# Shaping a minibinder for a two-component response regulator

The target is a two-component response regulator from Lactobacillaceae. Its site combines a largely hydrophobic helical surface with an adjoining polar pocket rich in aspartates.

Target sequence: MYKVMVIDDHPIVRKGLSGIIDSNENLEVIASASDGIEALAILEKLQDDVPDIILVDVLMPRMNGIEFIKTVKTVSKIIILSTEIDRYAVVNLLSLGISGYLLKDEAPNDIVKNIEKVLNSDDYVALSTEIIDEINKNKSKNQLNLSDRQIEVLGMVANGLTNKQIGKELFTTERTVKAHLTEIYTLLNVSNRAQAIAVAIKKNII

Starting minibinder, 69 residues: SEEEQRRYDDLKQIATFLFVYQRYDRQHDDEEMIRRFDELADRMLEANEAGEDLEGLFAEAEALKREAQ

In silico complex, binder last:
Amino acid sequence: MYKVMVIDDHPIVRKGLSGIIDSNENLEVIASASDGIEALAILEKLQDDVPDIILVDVLMPRMNGIEFIKTVKTVSKIIILSTEIDRYAVVNLLSLGISGYLLKDEAPNDIVKNIEKVLNSDDYVALSTEIIDEINKNKSKNQLNLSDRQIEVLGMVANGLTNKQIGKELFTTERTVKAHLTEIYTLLNVSNRAQAIAVAIKKNII
Amino acid sequence: SEEEQRRYDDLKQIATFLFVYQRYDRQHDDEEMIRRFDELADRMLEANEAGEDLEGLFAEAEALKREAQ
């Protein structure tokens, strides 16, 4: 049973999202908050009963979702739910190591699926289709001397493929894919998958 | 079960409407329209919890979304 926290300023939205999440036998909403300040206070009261994942809206009064993510000190995975695409906000939040950025227009159909994928893999970053499309619009030519294969791998990462799926596409093992990603992370001077995607977008590599 | 799957699928459709409502509420000050969104949202959630058929409420939701555009 994975524990979920929902942070959204709109009461009926919190109720609707909780209904979807609680209808899944593997998930349970254990806390909800109307803004980042309330969320921080609730997380402090929970102590060691830490949520496995936090769903947080960007637009909230007092402390918005971006401020919350910059302030919170948690081991919980974080998925952003947003009504807006802001390429620079997406890049900055990915650089902070969030596990997903979903648009609310698309999220209800896939929210449980994305939560489960994020929880079952440290290598998965959940991105809505429109976010992926926005990331891909301004690709530049290779500016970091990455090989064509490394660019292809990085593109698959940004499109949401797991290391196992990338291995299948490249006719290699998941372990070999991990090694290629570690080399790519070194070349990009980053430490994780979300940061690699952020640099690739910022430099227009993908 | 088929019943539980239908209630889950309906919850996803309700949530889509709730996000439209939230966006409208952030963009407009039309208190009467916001009240209509809120009442319909409550009716949809109550009907879903009661296991009722939501086809009529979904039709109302589509009409309200068009009126709000």
């Amino acid at each position: 049973m994975y524990k979920v926290m929902v942070i959204d300023d709109h009461p009926i939205v919190r109720k609707g999202l909780s209904g979807i999440i609680d209808s899944n036998e593997n998930l349970e909403v254990i806390a909800s908050a109307s803004d980042g300040i309330e969320a921080l206070a609730i997380l402090e009261k929970l102590q060691d009963d830490v949520p496995d994942i936090i769903l947080v809206d960007v637009l909230m009064p007092r402390m918005n979702g971006i401020e919350f993510i910059k302030t919170v000190k948690t081991v919980s995975k974080i998925i952003i739910l947003s009504t807006e695409i802001d390429r620079y906000a997406v890049v900055n939040l990915l650089s902070l190591g969030i596990s997903g950025y979903l648009l609310k227009d698309e999220a209800p159909n896939d929210i449980v699926k994305n939560i489960e994928k994020v929880l079952n893999s440290d290598d998965y970053v959940a991105l809505s289709t429109e976010i992926i499309d926005e990331i891909n619009k301004n690709k530049s030519k290779n500016q970091l001397n990455l090989s064509d294969r490394q660019i292809e791998v990085l593109g698959m990462v940004a499109n949401g493929l797991t290391n196992k799926q990338i291995g299948k596409e490249l006719f290699t093992t998941e372990r070999t894919v991990k090694a290629h990603l570690t080399e790519i992370y070194t070349l990009l001077n980053v430490s994780n998958r979300a940061q690699a995607i952020a640099v690739a977008i910022k430099k227009n590599i993908i | 079960s088929e019943e539980e799957q239908r209630r889950y699928d309906d919850l996803k459709q309700i949530a889509t409407f709730l996000f439209v409502y939230q966006r409208y509420d952030r963009q407009h000050d039309d208190e009467e329209m916001i009240r209509r969104f809120d009442e319909l949202a409550d009716r949809m959630l109550e009907a879903n919890e009661a296991g009722e058929d939501l086809e009529g409420l979904f039709a109302e939701a589509e009409a309200l979304k068009r009126e709000a555009q």

The binder's first helix lies across target Ile12, Val13, Ile20 and Pro108 and reaches the pocket around Asp8, Asp9, Asp57 and Lys104. Its second helix meets target Ile12 and Lys15. All structures and outcomes here are computed, not measured, with each substitution's effect inferred from a predicted interface. Every variant is built on and compared with the reference, the best design so far.

## 1. Tyr8Trp

Tyr8Trp gives a large predicted loss. In the reference, binder Tyr8 rests against target Val112 from early in the first helix. With tryptophan, the binder cannot be placed reliably on the target. The larger ring may not fit here, though there are no dependable new contacts to confirm this.

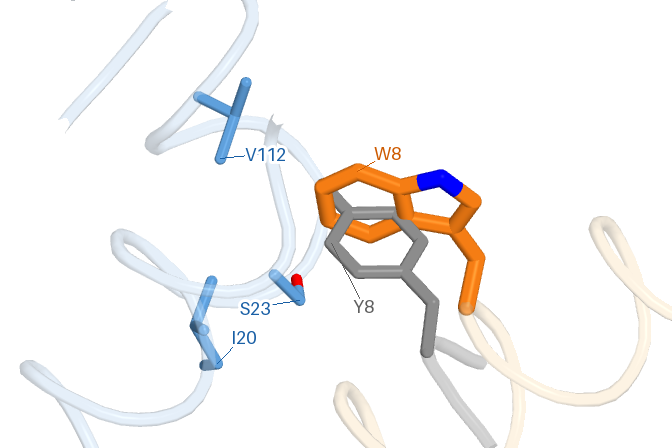
Tyr8Trp laid onto the reference pose, with the old side chain in gray, the new one in orange, and target Ile20, Ser23 and Val112 in blue. Dashes in these pictures mark polar contacts in a single prediction; the text goes by what most predictions agree on, which may be fewer bonds.

## 2. Leu18Pro

The predicted loss from Leu18Pro is large. Binder Leu18, midway along the first helix, covers target Ile12 and Val13, whereas the variant has no convincing bound arrangement. Proline lacks the backbone NH needed for helical hydrogen bonding, so it probably distorts the helix while also giving up hydrophobic contact.

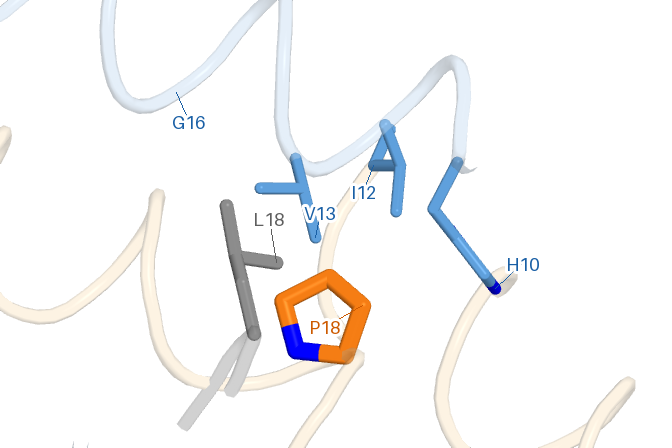
Leu18Pro overlaid on the reference pose, near target His10, Ile12, Val13 and Gly16.

## 3. Arg26Ser

Arg26Ser brings a large predicted loss. Near the end of the first helix, binder Arg26 forms salt bridges with target Asp9 and Asp57, lies against Leu59 and hydrogen-bonds to its backbone, despite the like charge of Lys104 nearby. The serine variant's placement is uncertain. A short, neutral side chain presumably cannot reach into this acidic pocket or offset its charge.

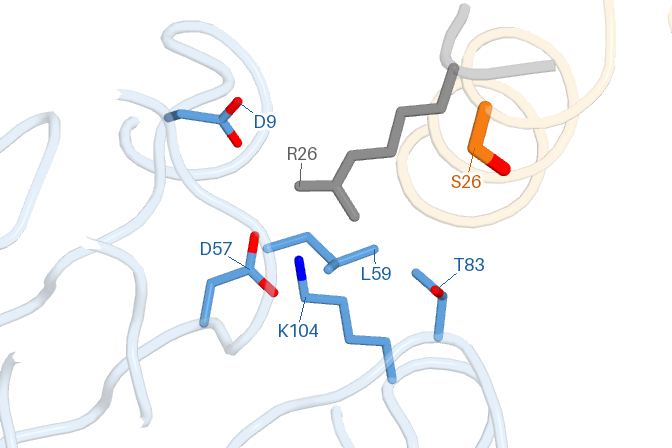
Arg26Ser beside target Asp9, Asp57, Leu59, Thr83 and Lys104.

## 4. Asp38Glu

Asp38Glu produces a large predicted gain. Position 38 lies in the binder's second helix, and neither residue makes a consistent contact with the target. Elsewhere, binder Gln22 gains a hydrogen bond to target His10. Glutamate favors helices more than aspartate does and may steady the fold, but the contacts alone do not explain so large an effect. This variant becomes the reference.

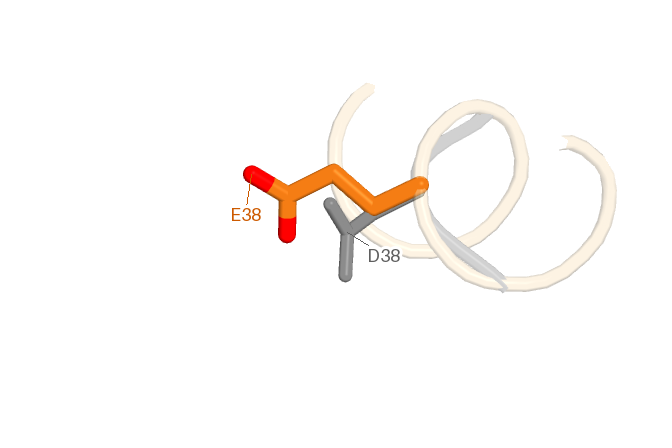
Asp38Glu, with the earlier binder laid onto the new pose and no target residue near enough to draw.

## 5. Leu18Glu and Asp25Ala

Together, Leu18Glu and Asp25Ala cause a large predicted loss. In the reference, binder Leu18 sits on target Ile12 and Val13, while binder Asp25 hydrogen-bonds to target His10 and holds Arg175 through a salt bridge and a backbone hydrogen bond. No reliable complex emerges for the variant. Placing a charge against hydrophobic side chains could be costly, as could removing the aspartate's carboxylate, and the effects cannot be separated.

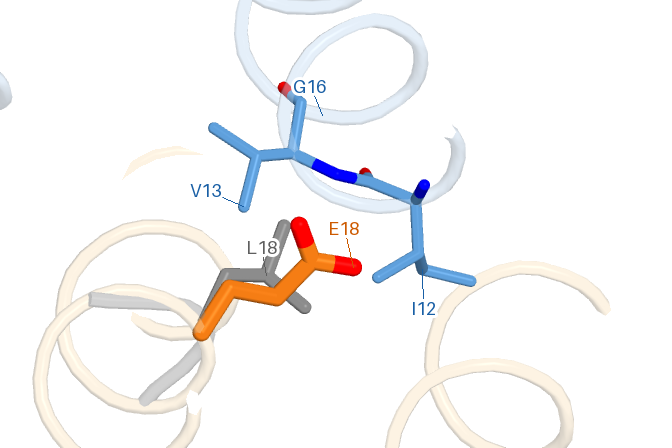
Leu18Glu superimposed on the reference pose, facing target Ile12, Val13 and Gly16.

## 6. Asp29Asn

Asp29Asn leaves the prediction essentially unchanged. From a binder loop, Asp29 touches target Thr173 and forms a salt bridge with Arg175. The neutral asparagine keeps no lasting contact, which suggests that these interactions contribute little, as is common for exposed charge pairs. The reference keeps Asp29.

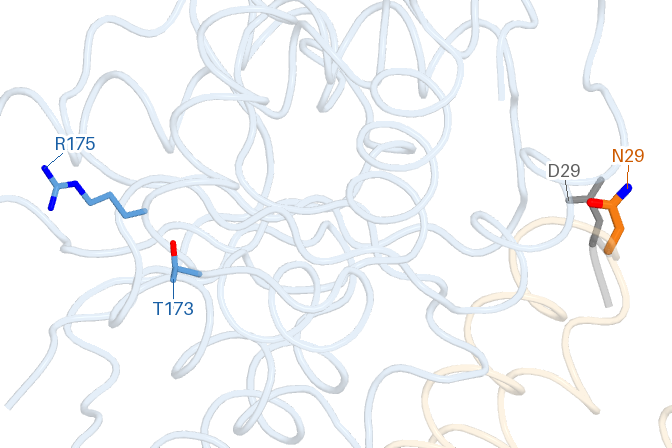
Asp29Asn with target Thr173 and Arg175.

## 7. Arg26Lys

With Arg26Lys, the result is a predicted loss. The binder's lysine retains the salt bridge to target Asp57, the packing against Leu59 and the backbone hydrogen bonds that the reference makes with Thr172, Thr173 and Thr176. It loses the salt bridge to Asp9 and the hydrogen bond to the Leu59 backbone. Positive charge alone seems insufficient, since arginine's broad guanidinium group can engage more partners at once.

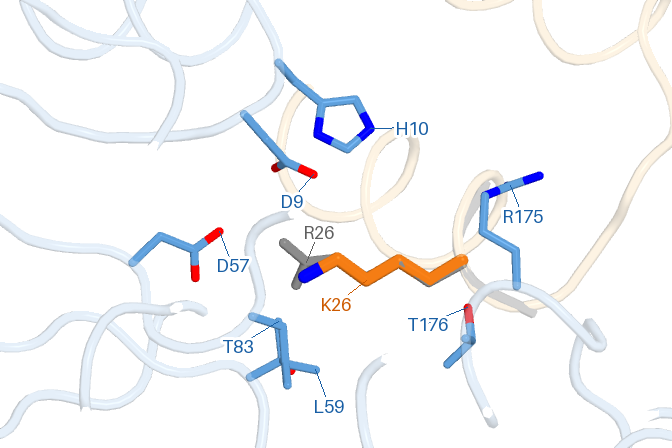
Arg26Lys among target Asp9, His10, Asp57, Leu59, Thr83, Arg175 and Thr176.

## 8. Tyr21Phe and Arg26His

Combining Tyr21Phe with Arg26His leads to a predicted loss. In the first helix, binder Phe21 lies against target His10 and Ile12, just as tyrosine does. Binder His26 keeps the backbone hydrogen bonds to the target threonines but no longer engages Asp9, Asp57 or Leu59. A salt bridge also appears between binder Asp42 and target Lys15. The shorter, mostly neutral histidine is the likelier cause of the loss, although neither substitution is tested alone.

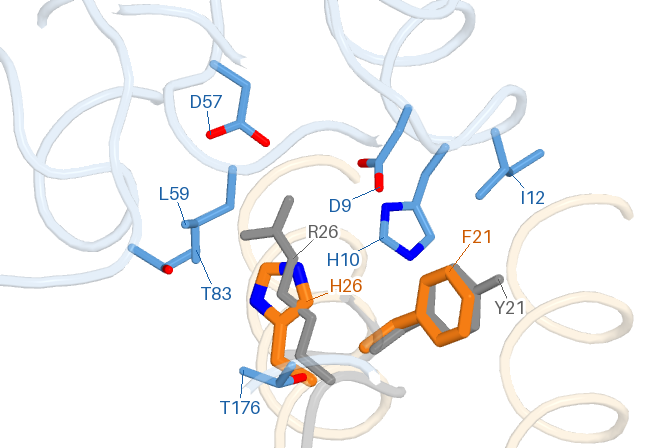
Arg26His and Tyr21Phe with target Asp9, His10, Ile12, Asp57, Leu59, Thr83 and Thr176.

## 9. Gln22Tyr

A large predicted loss follows from Gln22Tyr. Binder Gln22, in the first helix, hydrogen-bonds to target Asp8, His10 and Lys104 while nestling against His10 and Val13. The tyrosine variant finds no well-defined position on the target. Glutamine's slim amide both donates and accepts hydrogen bonds, and a bulky, rigid ring probably cannot reproduce that geometry.

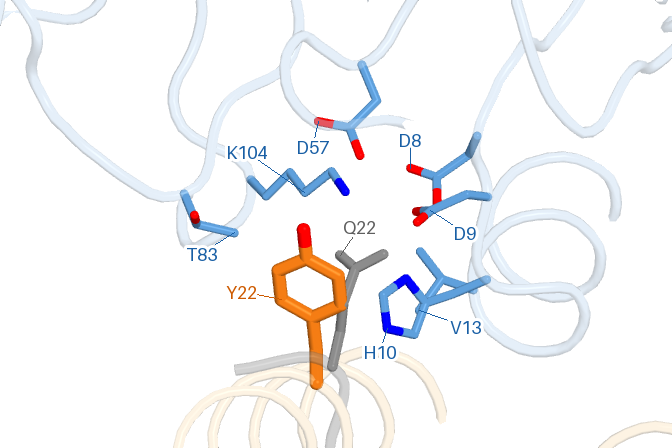
Gln22Tyr surrounded by target Asp8, Asp9, His10, Val13, Asp57, Thr83 and Lys104.

## 10. Leu11Phe and Leu18Phe

The pair Leu11Phe and Leu18Phe shows a large predicted loss. Along the reference's first helix, Leu11 meets target Gly19 and Ile20, and Leu18 meets target Ile12 and Val13. Phenylalanine is also hydrophobic, yet the variant's binding mode is unresolved. Shape therefore appears to matter at one or both positions, where a flat ring may fit less well than a branched leucine.

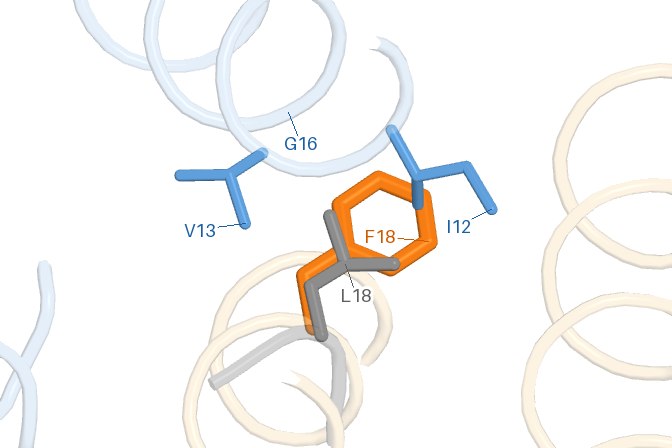
Leu18Phe opposite target Ile12, Val13 and Gly16.

## 11. Gln27Leu and Asp42Trp

Gln27Leu with Asp42Trp yields a predicted loss. Binder Gln27, at the end of the first helix, only grazes target Phe171, Thr172, Thr173 and Thr176, and leucine makes no persistent contact. On the second helix, Trp42 packs against target Ile12 and Lys15, where aspartate merely brushes Ile12, and binder Glu49 gains a salt bridge to Lys15. These contacts do not readily explain the loss, and they show that added packing need not improve a design.

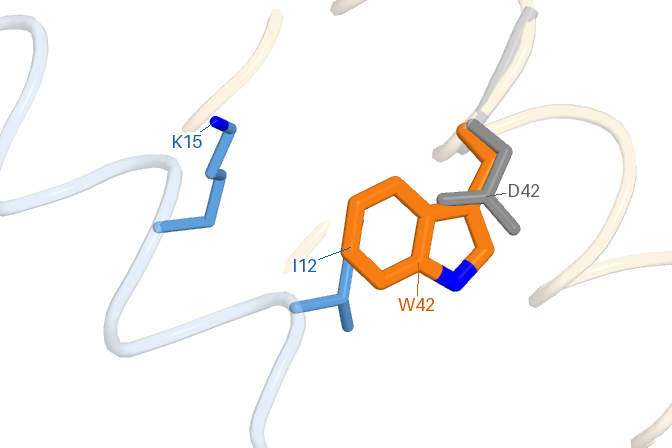
Asp42Trp next to target Ile12 and Lys15.

## 12. Thr16Glu

For Thr16Glu, the outcome is a predicted gain. This first-helix position has only a glancing contact with target Pro108, before and after. Farther along, binder Arg26 acquires a hydrogen bond to target Thr83. The local contacts offer no explanation, but replacing a β-branched threonine with glutamate may stabilize the helix that carries most of the interface. The new reference contains Glu16 and Glu38.

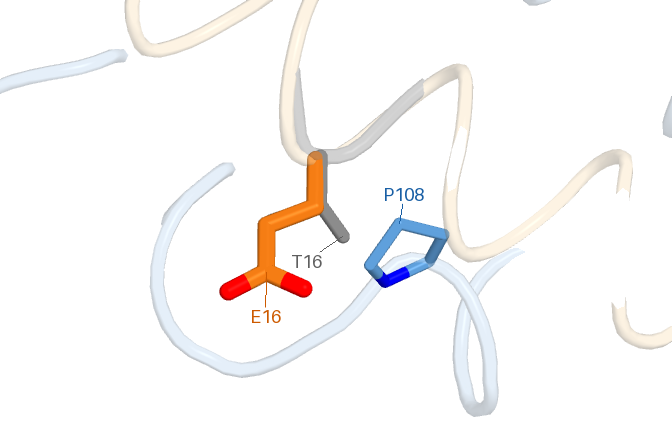
Thr16Glu alongside target Pro108.

## 13. Asp29Glu

Asp29Glu is predicted to be about neutral. The longer side chain in the binder loop still touches target Thr173 but loses the salt bridge to Arg175. As with asparagine, that charge pair appears dispensable. The substitution is not carried forward.

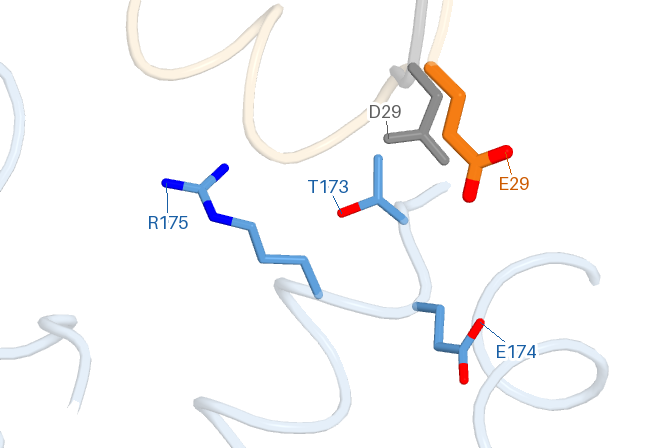
Asp29Glu near target Thr173, Glu174 and Arg175.

## 14. Phe19Leu and Asp25Thr

Phe19Leu and Asp25Thr together incur a large predicted loss. In the reference's first helix, Phe19 lies against target Val13 and Lys104, and Asp25 bonds with target His10 and Arg175. The variant has no trustworthy placement. Leucine may underfill the space occupied by the ring, while threonine cannot form the salt bridge. Either substitution, or both, could be responsible.

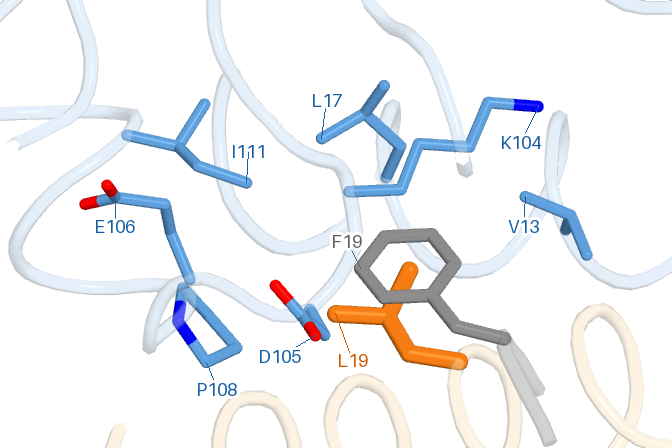
Phe19Leu amid target Val13, Leu17, Lys104, Asp105, Glu106, Pro108 and Ile111.

## 15. Ala15Leu and Asp42Glu

Ala15Leu plus Asp42Glu gives a predicted gain. In the first helix, binder Ala15 reaches only target Pro108, whereas leucine also reaches Leu17 and Ile20. Binder Tyr8 and Lys12 now settle against target Ile20 too, although binder Ala41 loses contact with target Ile12. On the second helix, Asp42 skims target Ile12 and Lys15, and Glu42 skims only Ile12. Better filling of the hydrophobic surface by Leu15 is a plausible explanation, but its effect is not isolated. Both substitutions are kept.

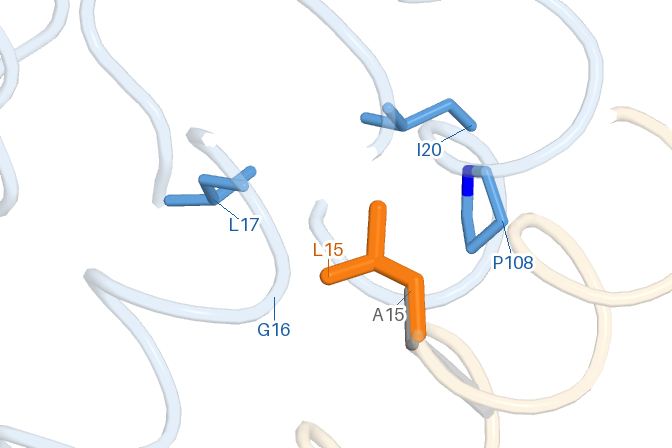
Ala15Leu facing target Gly16, Leu17, Ile20 and Pro108.

## The best design and what the target wants

Variant 15 is the best overall. It carries Ala15Leu, Thr16Glu, Asp38Glu and Asp42Glu, for a large predicted gain over the starting design.

Final sequence: SEEEQRRYDDLKQILEFLFVYQRYDRQHDDEEMIRRFEELAERMLEANEAGEDLEGLFAEAEALKREAQ

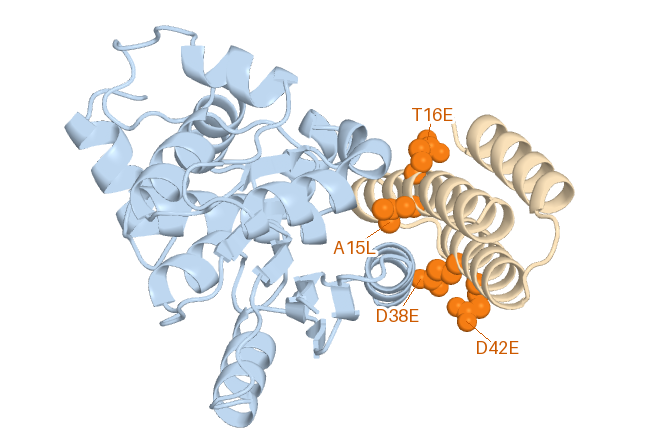
The final complex, with the target in pale blue, the binder in pale orange and the side chains that differ from the start as orange spheres.

The predictions favor a helix whose hydrophobic face closely matches the target. Binder Tyr8, Leu11 and Leu15 cover the area around target Ile20, Pro108 and Val112, while binder Leu18, Phe19, Tyr21 and Leu45 gather around target Ile12 and Val13.

At the polar end, they favor glutamine at binder position 22, to hydrogen-bond with target Asp8, His10 and Lys104, and arginine at 26, to span target Asp9 and Asp57. Binder Arg23 and Asp25 pair with target Asp105 and Arg175, respectively, though their individual contributions are untested. Glutamate is preferred at binder positions 16 and 38, perhaps for helix stability, and position 29 tolerates conservative substitutions.

The predictions argue against tryptophan at binder position 8, proline at 18, tyrosine at 22, and serine or lysine at 26. Paired substitutions also suggest caution with charge at 18, aromatic rings at 11 and 18, histidine at 26, replacement of Phe19 or Asp25, and Leu27 combined with Trp42.